The target is the PsrA tetracyclin repressor-like C-terminal domain-containing protein from Novosphingobium sp.

Target sequence: MLDRADRTVERWIGAMMECCPAFTREDAIWAFSFMIGAIYSWQLIDHRYDRMIGAKSSQTMDRVNADIVEFCCSGIHAMAALRTPRA

Starting minibinder sequence: SSEILIILIIIIIIIAIILAIYYIDKKLDELMEEQEKKEEEIAKKGNKEEEKESRKNFLRDLVKAQVEAAKKAYEYVKEKVKKILEEELN

Here is the predicted structure of the unmutated complex.
């Protein structure tokens, strides 16, 4: 079980490194970790966001998930840009 | 007792993680195969901008897969915890 999970994470990180060739393996591991935190953290406390907003959220789960995808992609590309030499 | 409920919830969370890993594994196979086909077509054209855009779309699909796995895991935990609580009240 744990060996399968490790292989799956390694495959995912490898695919990320293909997308972002400027990353070292360590860079990709950190980017993966930041992405996981963003994706999974909101799932646990979503009802508290209504209290912070001061009303029931007008956002659907599908719309929030789409925003998270773009947030994570932009963050990963920003990390890659910082590691790409400029001419 | 409350101790037994906590143990059951932990087991449900572990199962949800296992299901999420399985989903990601399967989705990676699909996405990698699709990306290999795209890379072959782009190589024939030699279009640098199309290759760059293809890599951006691949990353987006990878992140989408992870978000979908999280959604499925959360829905599984929510459904099973609700079922356990309903059984304890009856």
């Amino acid at each position: 079980m744990l060996d399968r999970a490790d292989r799956t994470v390694e495959r995912w990180i490898g695919a990320m490194m293909e997308c972002c060739p400027a990353f070292t393996r360590e860079d990709a591991i950190w980017a993966f970790s930041f992405m996981i935190g963003a994706i999974y953290s909101w799932q646990l406390i979503d009802h508290r966001y209504d209290r912070m907003i001061g009303a029931k959220s007008s956002q659907t789960m599908d719309r929030v998930n789409a925003d998270i995808v773009e947030f994570c992609c932009s963050g990963i590309h920003a990390m890659a840009a910082l590691r790409t030499p400029r001419a | 007792s409350s101790e037994i409920l906590i143990i059951l919830i932990i087991i449900i969370i572990i199962i949800a993680i296992i299901l999420a890993i399985y989903y990601i594994d399967k989705k990676l196979d699909e996405l990698m195969e699709e990306q290999e086909k795209k890379e072959e077509e782009i190589a024939k054209k030699g279009n640098k901008e199309e290759e760059k855009e293809s890599r951006k779309n691949f990353l987006r699909d990878l992140v989408k897969a992870q978000v979908e796995a999280a959604k499925k895991a959360y829905e599984y935990v929510k459904e099973k915890v609700k079922k356990i609580l309903e059984e304890e009240l009856n």

All structures and binding effects described here are computed predictions, and none should be taken as an experimental finding.

When I21L is applied to the starting design, which serves as the first template, predicted binding stays about the same. In the binder's first helix, leucine rests against target A5 and T8 just as isoleucine does, so either aliphatic shape seems to suit this spot. The template keeps I21.

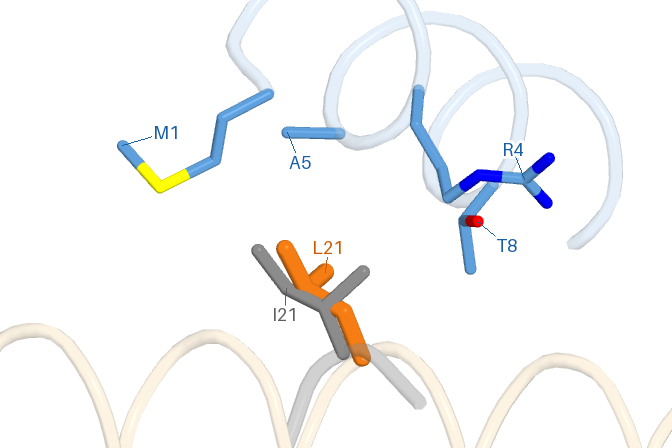
I21L near target M1, R4, A5 and T8, with the old side chain in gray, the new one in orange and target residues in blue. Only one of the repeated predictions is pictured each time, with dashes for its possible hydrogen bonds; the description keeps to bonds found in a majority of the models.

Assessed for binding, the D29N variant is predicted to match the template. Binder D29, also in the first helix, forms a salt bridge with target R11, and asparagine replaces this with a hydrogen bond. A neutral polar partner appears sufficient here, perhaps because binder D25 still pairs with the same arginine. The mutation is not adopted.

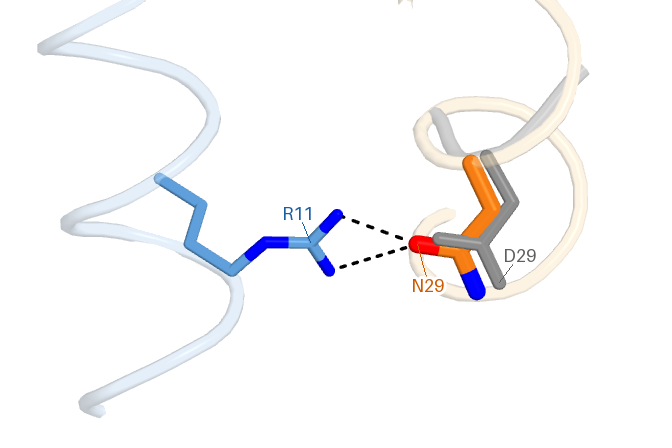
D29N beside target R11.

The L59Y variant should bind the target far less tightly than the template. In the binder's second helix, L59 nestles among target C19, C73, I76 and H77. Tyrosine keeps C19 and I76 but shifts toward M16 and C20, leaving C73 and H77. The ring is probably a poor fit for a largely nonpolar pocket that accommodates leucine, and L59 stays.

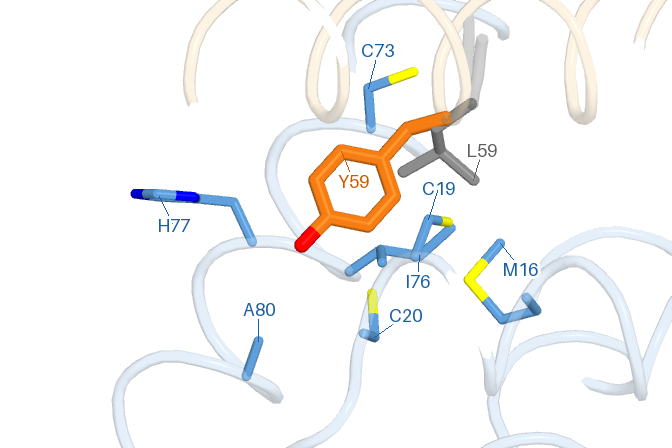
L59Y among target M16, C19, C20, C73, I76 and H77.

When L59Y and K64I are applied together, binding should weaken. This time the tyrosine touches target C73 and hydrogen-bonds to H77, while still reaching M16 and C20. Binder I64 lies against target V69, as the lysine does. The loss is smaller than with L59Y alone, which suggests that K64I partly compensates, but neither mutation is retained.

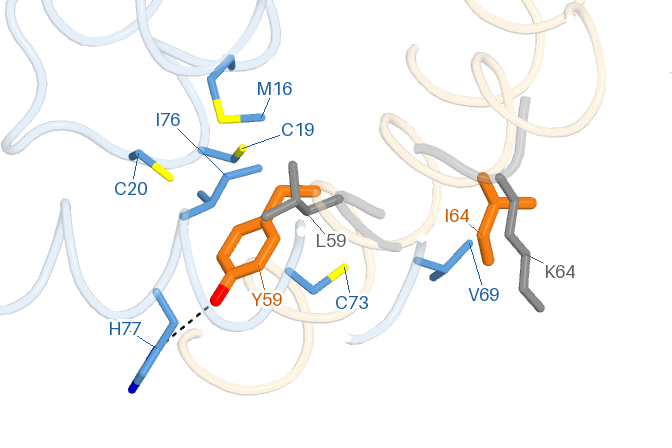
L59Y and K64I, with target M16, C19, C20, V69, C73, I76 and H77.

For the A65G variant, predicted binding is stronger than the template's. Neither alanine nor glycine at this second-helix position makes steady contact with the target. Nearby, the backbone of binder L62 gains a hydrogen bond to target W12, and binder Q66 moves onto W12 and away from target I36 and I39. Binder M32 also slips off target R11. Similar shifts occur with D29N and L59Y, so they do not explain the gain. A65G becomes part of the template.

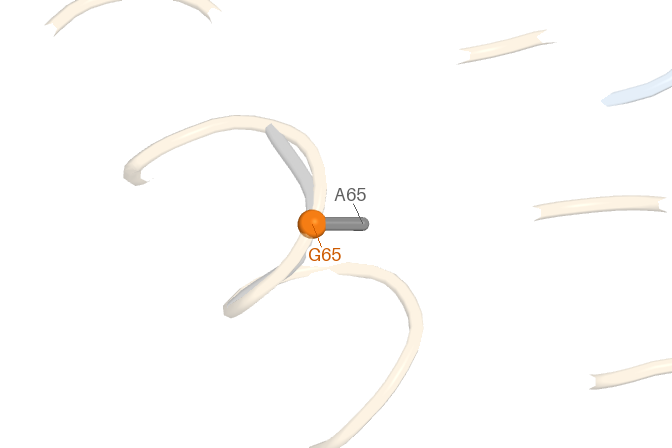
A65G, with no target residue close enough to be drawn.

The E87A variant should bind about as well as the template. Position 87 lies near the binder's C-terminus, and neither side chain engages the target, so removing the charge has no apparent bearing on the interface. The template retains E87.

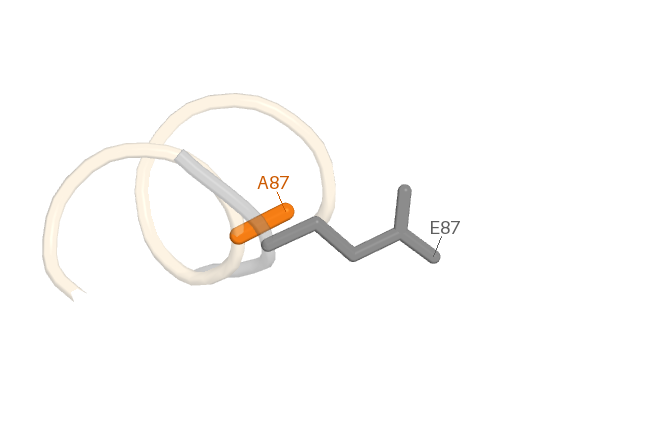
E87A, with no target residue within drawing range.

With L59F and A70I applied, binding should weaken sharply. Phenylalanine keeps the leucine's contacts with target C19, I76 and H77 and adds W12, M16 and C73. Binder A70 touches only target Y40, whereas isoleucine also reaches I39 and Q43. The extra contacts may reflect crowding. A second aromatic at position 59 faring badly fits that reading, although the effect of A70I cannot be separated out. Both are discarded.

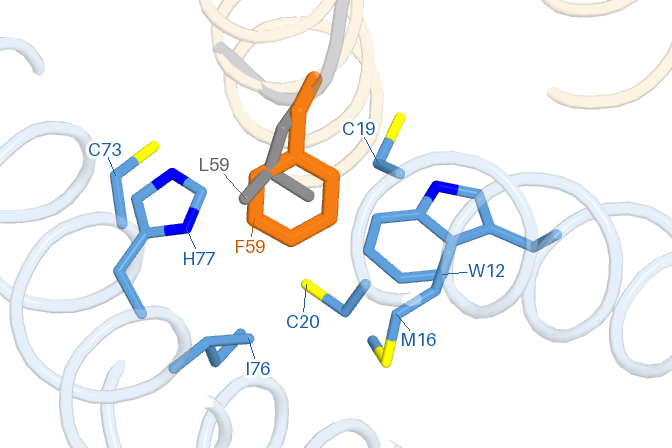
L59F among target W12, M16, C19, C20, C73, I76 and H77.

Binding of the R60K variant is computed to be on a par with the template. Lysine preserves the salt bridge from binder R60 to target E70 and also leans on target C73. Either long, positively charged side chain seems able to serve this acidic partner, and R60 remains.

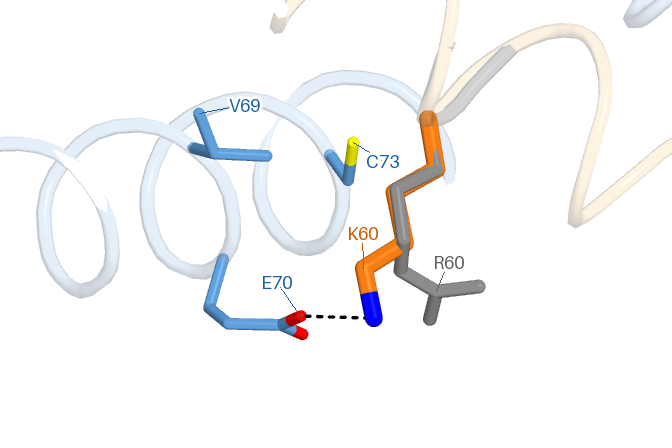
R60K next to target V69, E70 and C73.

The variant carrying L19M and K80Q should hold the target about as tightly as the template does. Binder positions 19 and 80, in the first and second helices respectively, have no lasting target contact before or after mutation, which fits the unchanged outcome. Neither is carried forward.

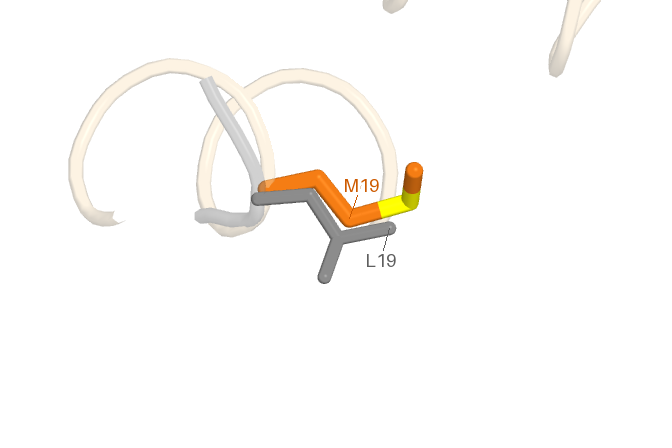
L19M, with no target residue near enough to show.

When K64P is applied, predicted binding drops steeply. Proline still touches target V69, as lysine does, but it lacks a backbone NH and tends to distort a helix. The surrounding contacts rearrange: binder F58 leaves target A15, binder V63 trades target W12 for C72, and the backbone hydrogen bond from binder L62 to W12 disappears. Disruption of the second helix is the likely cause, and K64 is kept.

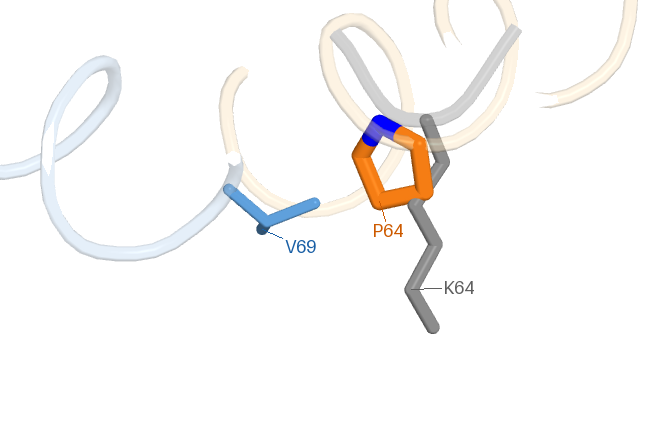
K64P against target V69.

For the variant with D25H and K71H, modelled binding is weaker than the template's. Binder D25 forms salt bridges with target R4 and R11 and hydrogen-bonds to T8, while histidine only grazes T8 and R11. At binder position 71, the salt bridge to target D62 gives way to faint contact with Q43, M61 and N65. Mostly neutral histidine is a poor substitute for either charge, but the loss cannot be assigned to one site. The template is unchanged.

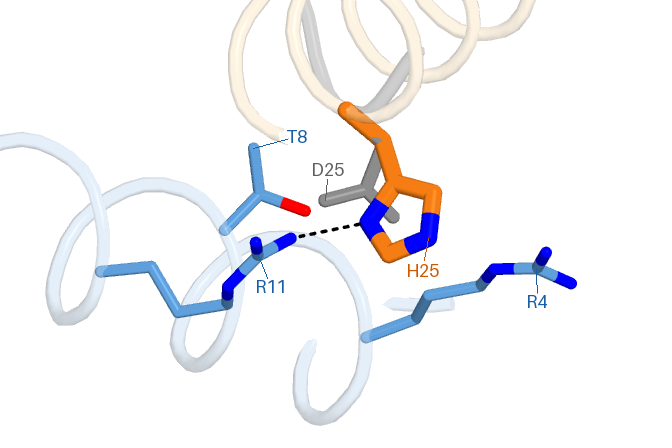
D25H facing target R4, T8 and R11.

The variant combining R60W and L62E should bind far less tightly than the template. It cannot be placed on the target with confidence, so its contacts are unknown. Tryptophan cannot reproduce the salt bridge from binder R60 to target E70, and glutamate puts a charge where binder L62 covers target W12 and A15. Either could be damaging, and both are dropped.

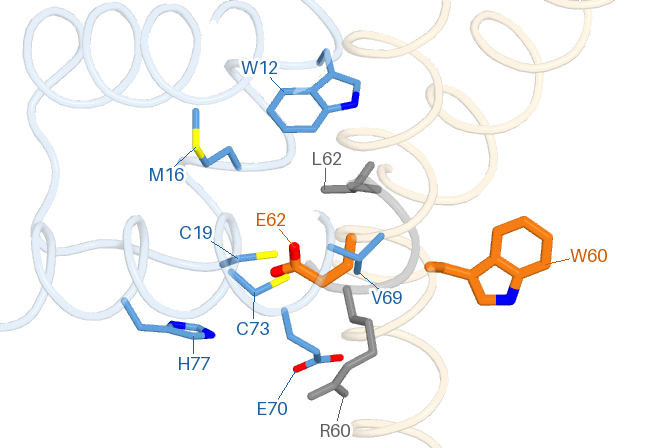
L62E and R60W laid onto the template's pose, with target W12, M16, C19, V69, E70, C73 and H77.

When M32D and K71Q are applied, binding should weaken. Binder M32 only brushes target R11 and A15, and aspartate forms a new salt bridge with R11. Glutamine at 71 gives up the salt bridge to target D62 and rests on M61. Binder L28, L62 and V63 also lose interactions with target W12, although binder Q66 gains a hydrogen bond to it. Poorer packing around this tryptophan may outweigh the new ion pair. Neither mutation is kept.

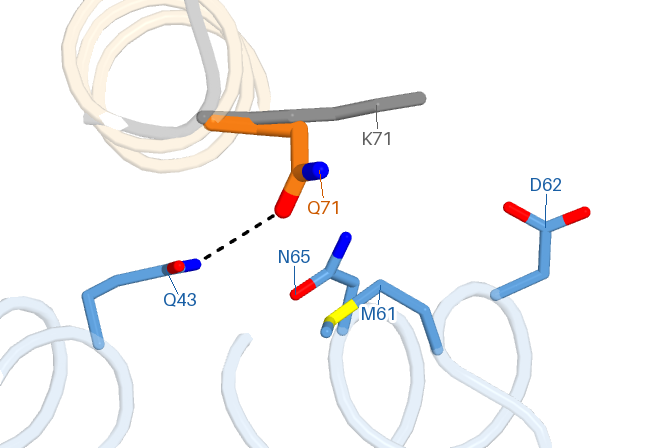
K71Q near target Q43, M61, D62 and N65.

The V67H variant comes out level with the template in predicted binding. Binder V67 sits against target I39, N65 and V69. Histidine leaves I39, reaches W42 and I68, and hydrogen-bonds to N65, while binder K71 loses its salt bridge to target D62 and settles on N65. The gains and losses may cancel, and V67 stays.

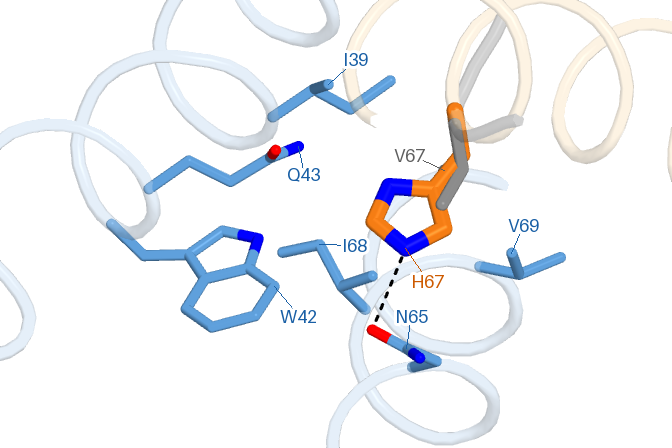
V67H among target I39, W42, Q43, N65, I68 and V69.

The K71T variant should bind as well as the template. Threonine exchanges the salt bridge to target D62 for a hydrogen bond to target N65, and binder Y74 picks up target M61. The bridge thus appears replaceable, hinting that the losses in the K71H and K71Q variants may owe more to the accompanying mutations at 25 and 32. The template keeps K71.

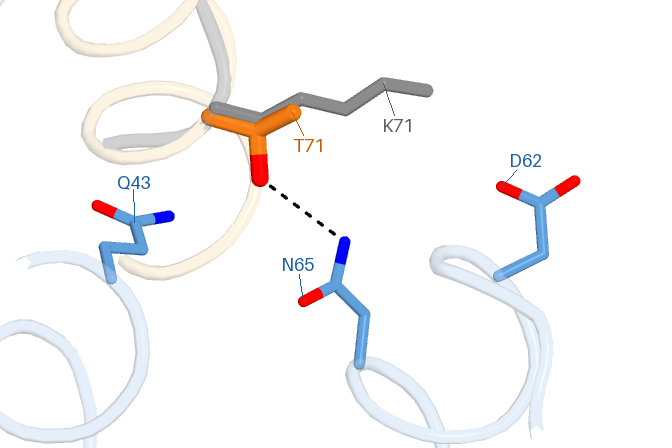
K71T beside target Q43, D62 and N65.

When F58Y and Y74Q are applied, binding should strengthen. Tyrosine at 58 preserves the phenylalanine's packing against target A15 and C19. Binder Y74 only skims target Q43 and D46, whereas glutamine lies against Q43 and hydrogen-bonds to its backbone. Binder M32 also regains target R11, and binder R55 meets target C19. The flexible amide plausibly suits the polar site at Q43, but neither mutation is tested alone. Both enter the template.

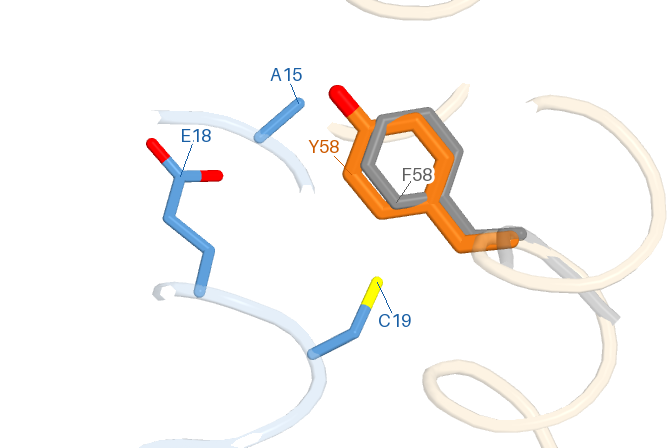
F58Y next to target A15, E18 and C19.

For the Q66Y variant, predicted binding falls far below the template's. Binder Q66 contacts target W12 and M35, and tyrosine extends further to target F32, I36 and I39. Meanwhile, binder Y58 loses target A15, binder M32 loses R11, and the backbone of binder L62 no longer bonds to W12. The rigid ring may act as a wedge that displaces its neighbours. Q66 is retained.

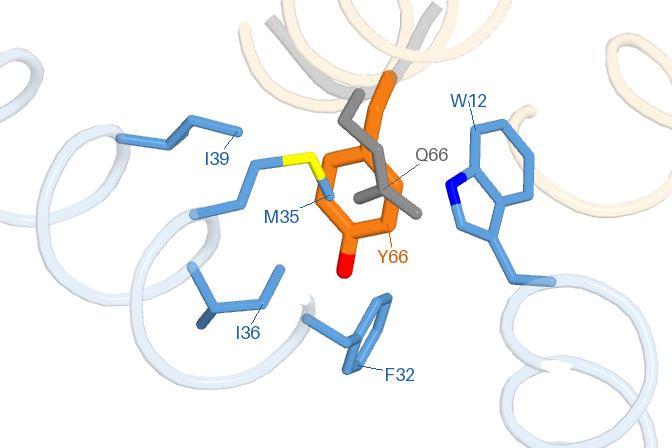
Q66Y among target W12, F32, M35, I36 and I39.

The variant with I18E and V63I should bind about as tightly as the template. Glutamate at binder position 18 touches target M1, as isoleucine does. At 63, the larger side chain keeps target M35, V69 and C73 and swaps W12 for C72. Binder Q66 now hydrogen-bonds to W12 in place of the L62 backbone. The site seems to absorb an extra methyl group through small adjustments, and neither mutation is adopted.

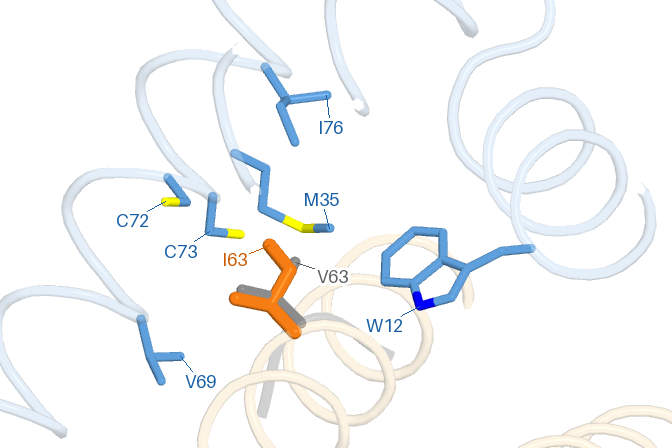
V63I among target W12, M35, V69, C72, C73 and I76.

When L28E is applied, binding should weaken. Binder L28 lies across target R11 and W12. Glutamate keeps both contacts, adds T8 and forms a salt bridge with R11, while binder I21 loses target T8. The bridge probably fails to repay the cost of putting a charge against the tryptophan, especially as binder D25 and D29 already pair with R11. L28 stays.

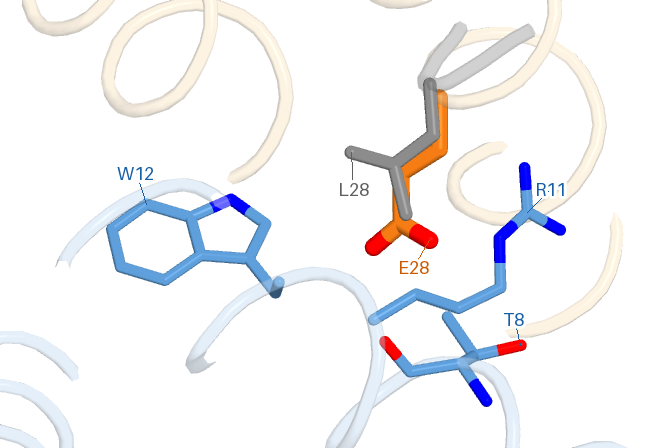
L28E against target T8, R11 and W12.

The best design overall carries F58Y, A65G and Y74Q. It has a confidently modelled interface and is predicted to bind more strongly than the starting design.

Final sequence: SSEILIILIIIIIIIAIILAIYYIDKKLDELMEEQEKKEEEIAKKGNKEEEKESRKNYLRDLVKGQVEAAKKAQEYVKEKVKKILEEELN

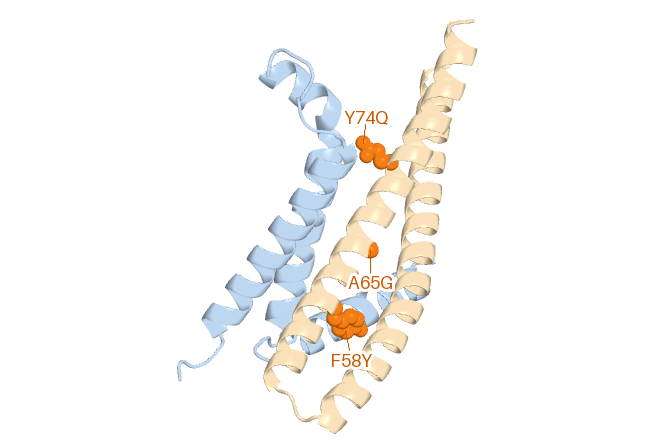
The final complex, with the target in pale blue, the binder in pale orange and side chains that differ from the start as orange spheres.

For this target, the predictions favor a core of modestly sized side chains on the binder's second helix. Leucine at 59 fills the pocket formed by target C19, C73, I76 and H77. Binder L62, valine or isoleucine at 63, and Q66 cover the surface around target W12 and M35, with L28 closing in on W12 from the first helix. Glycine is preferred to alanine at binder position 65, for reasons the contacts leave open.

Around this core, the predictions favor matched polar partners: binder D25 for target R4, T8 and R11, aspartate or asparagine at 29 for target R11, and arginine or lysine at 60 for target E70. Binder Y58, over target A15 and C19, and Q74, on target Q43, are favored as a pair. Binder positions 21, 67 and 71 tolerate some variation.

The predictions argue against aromatic rings at binder positions 59 and 66, proline at 64, glutamate at 28, and the combination of R60W and L62E. Extra contacts or another salt bridge to target R11 are no assurance of tighter predicted binding, particularly when they disturb the packing around target W12.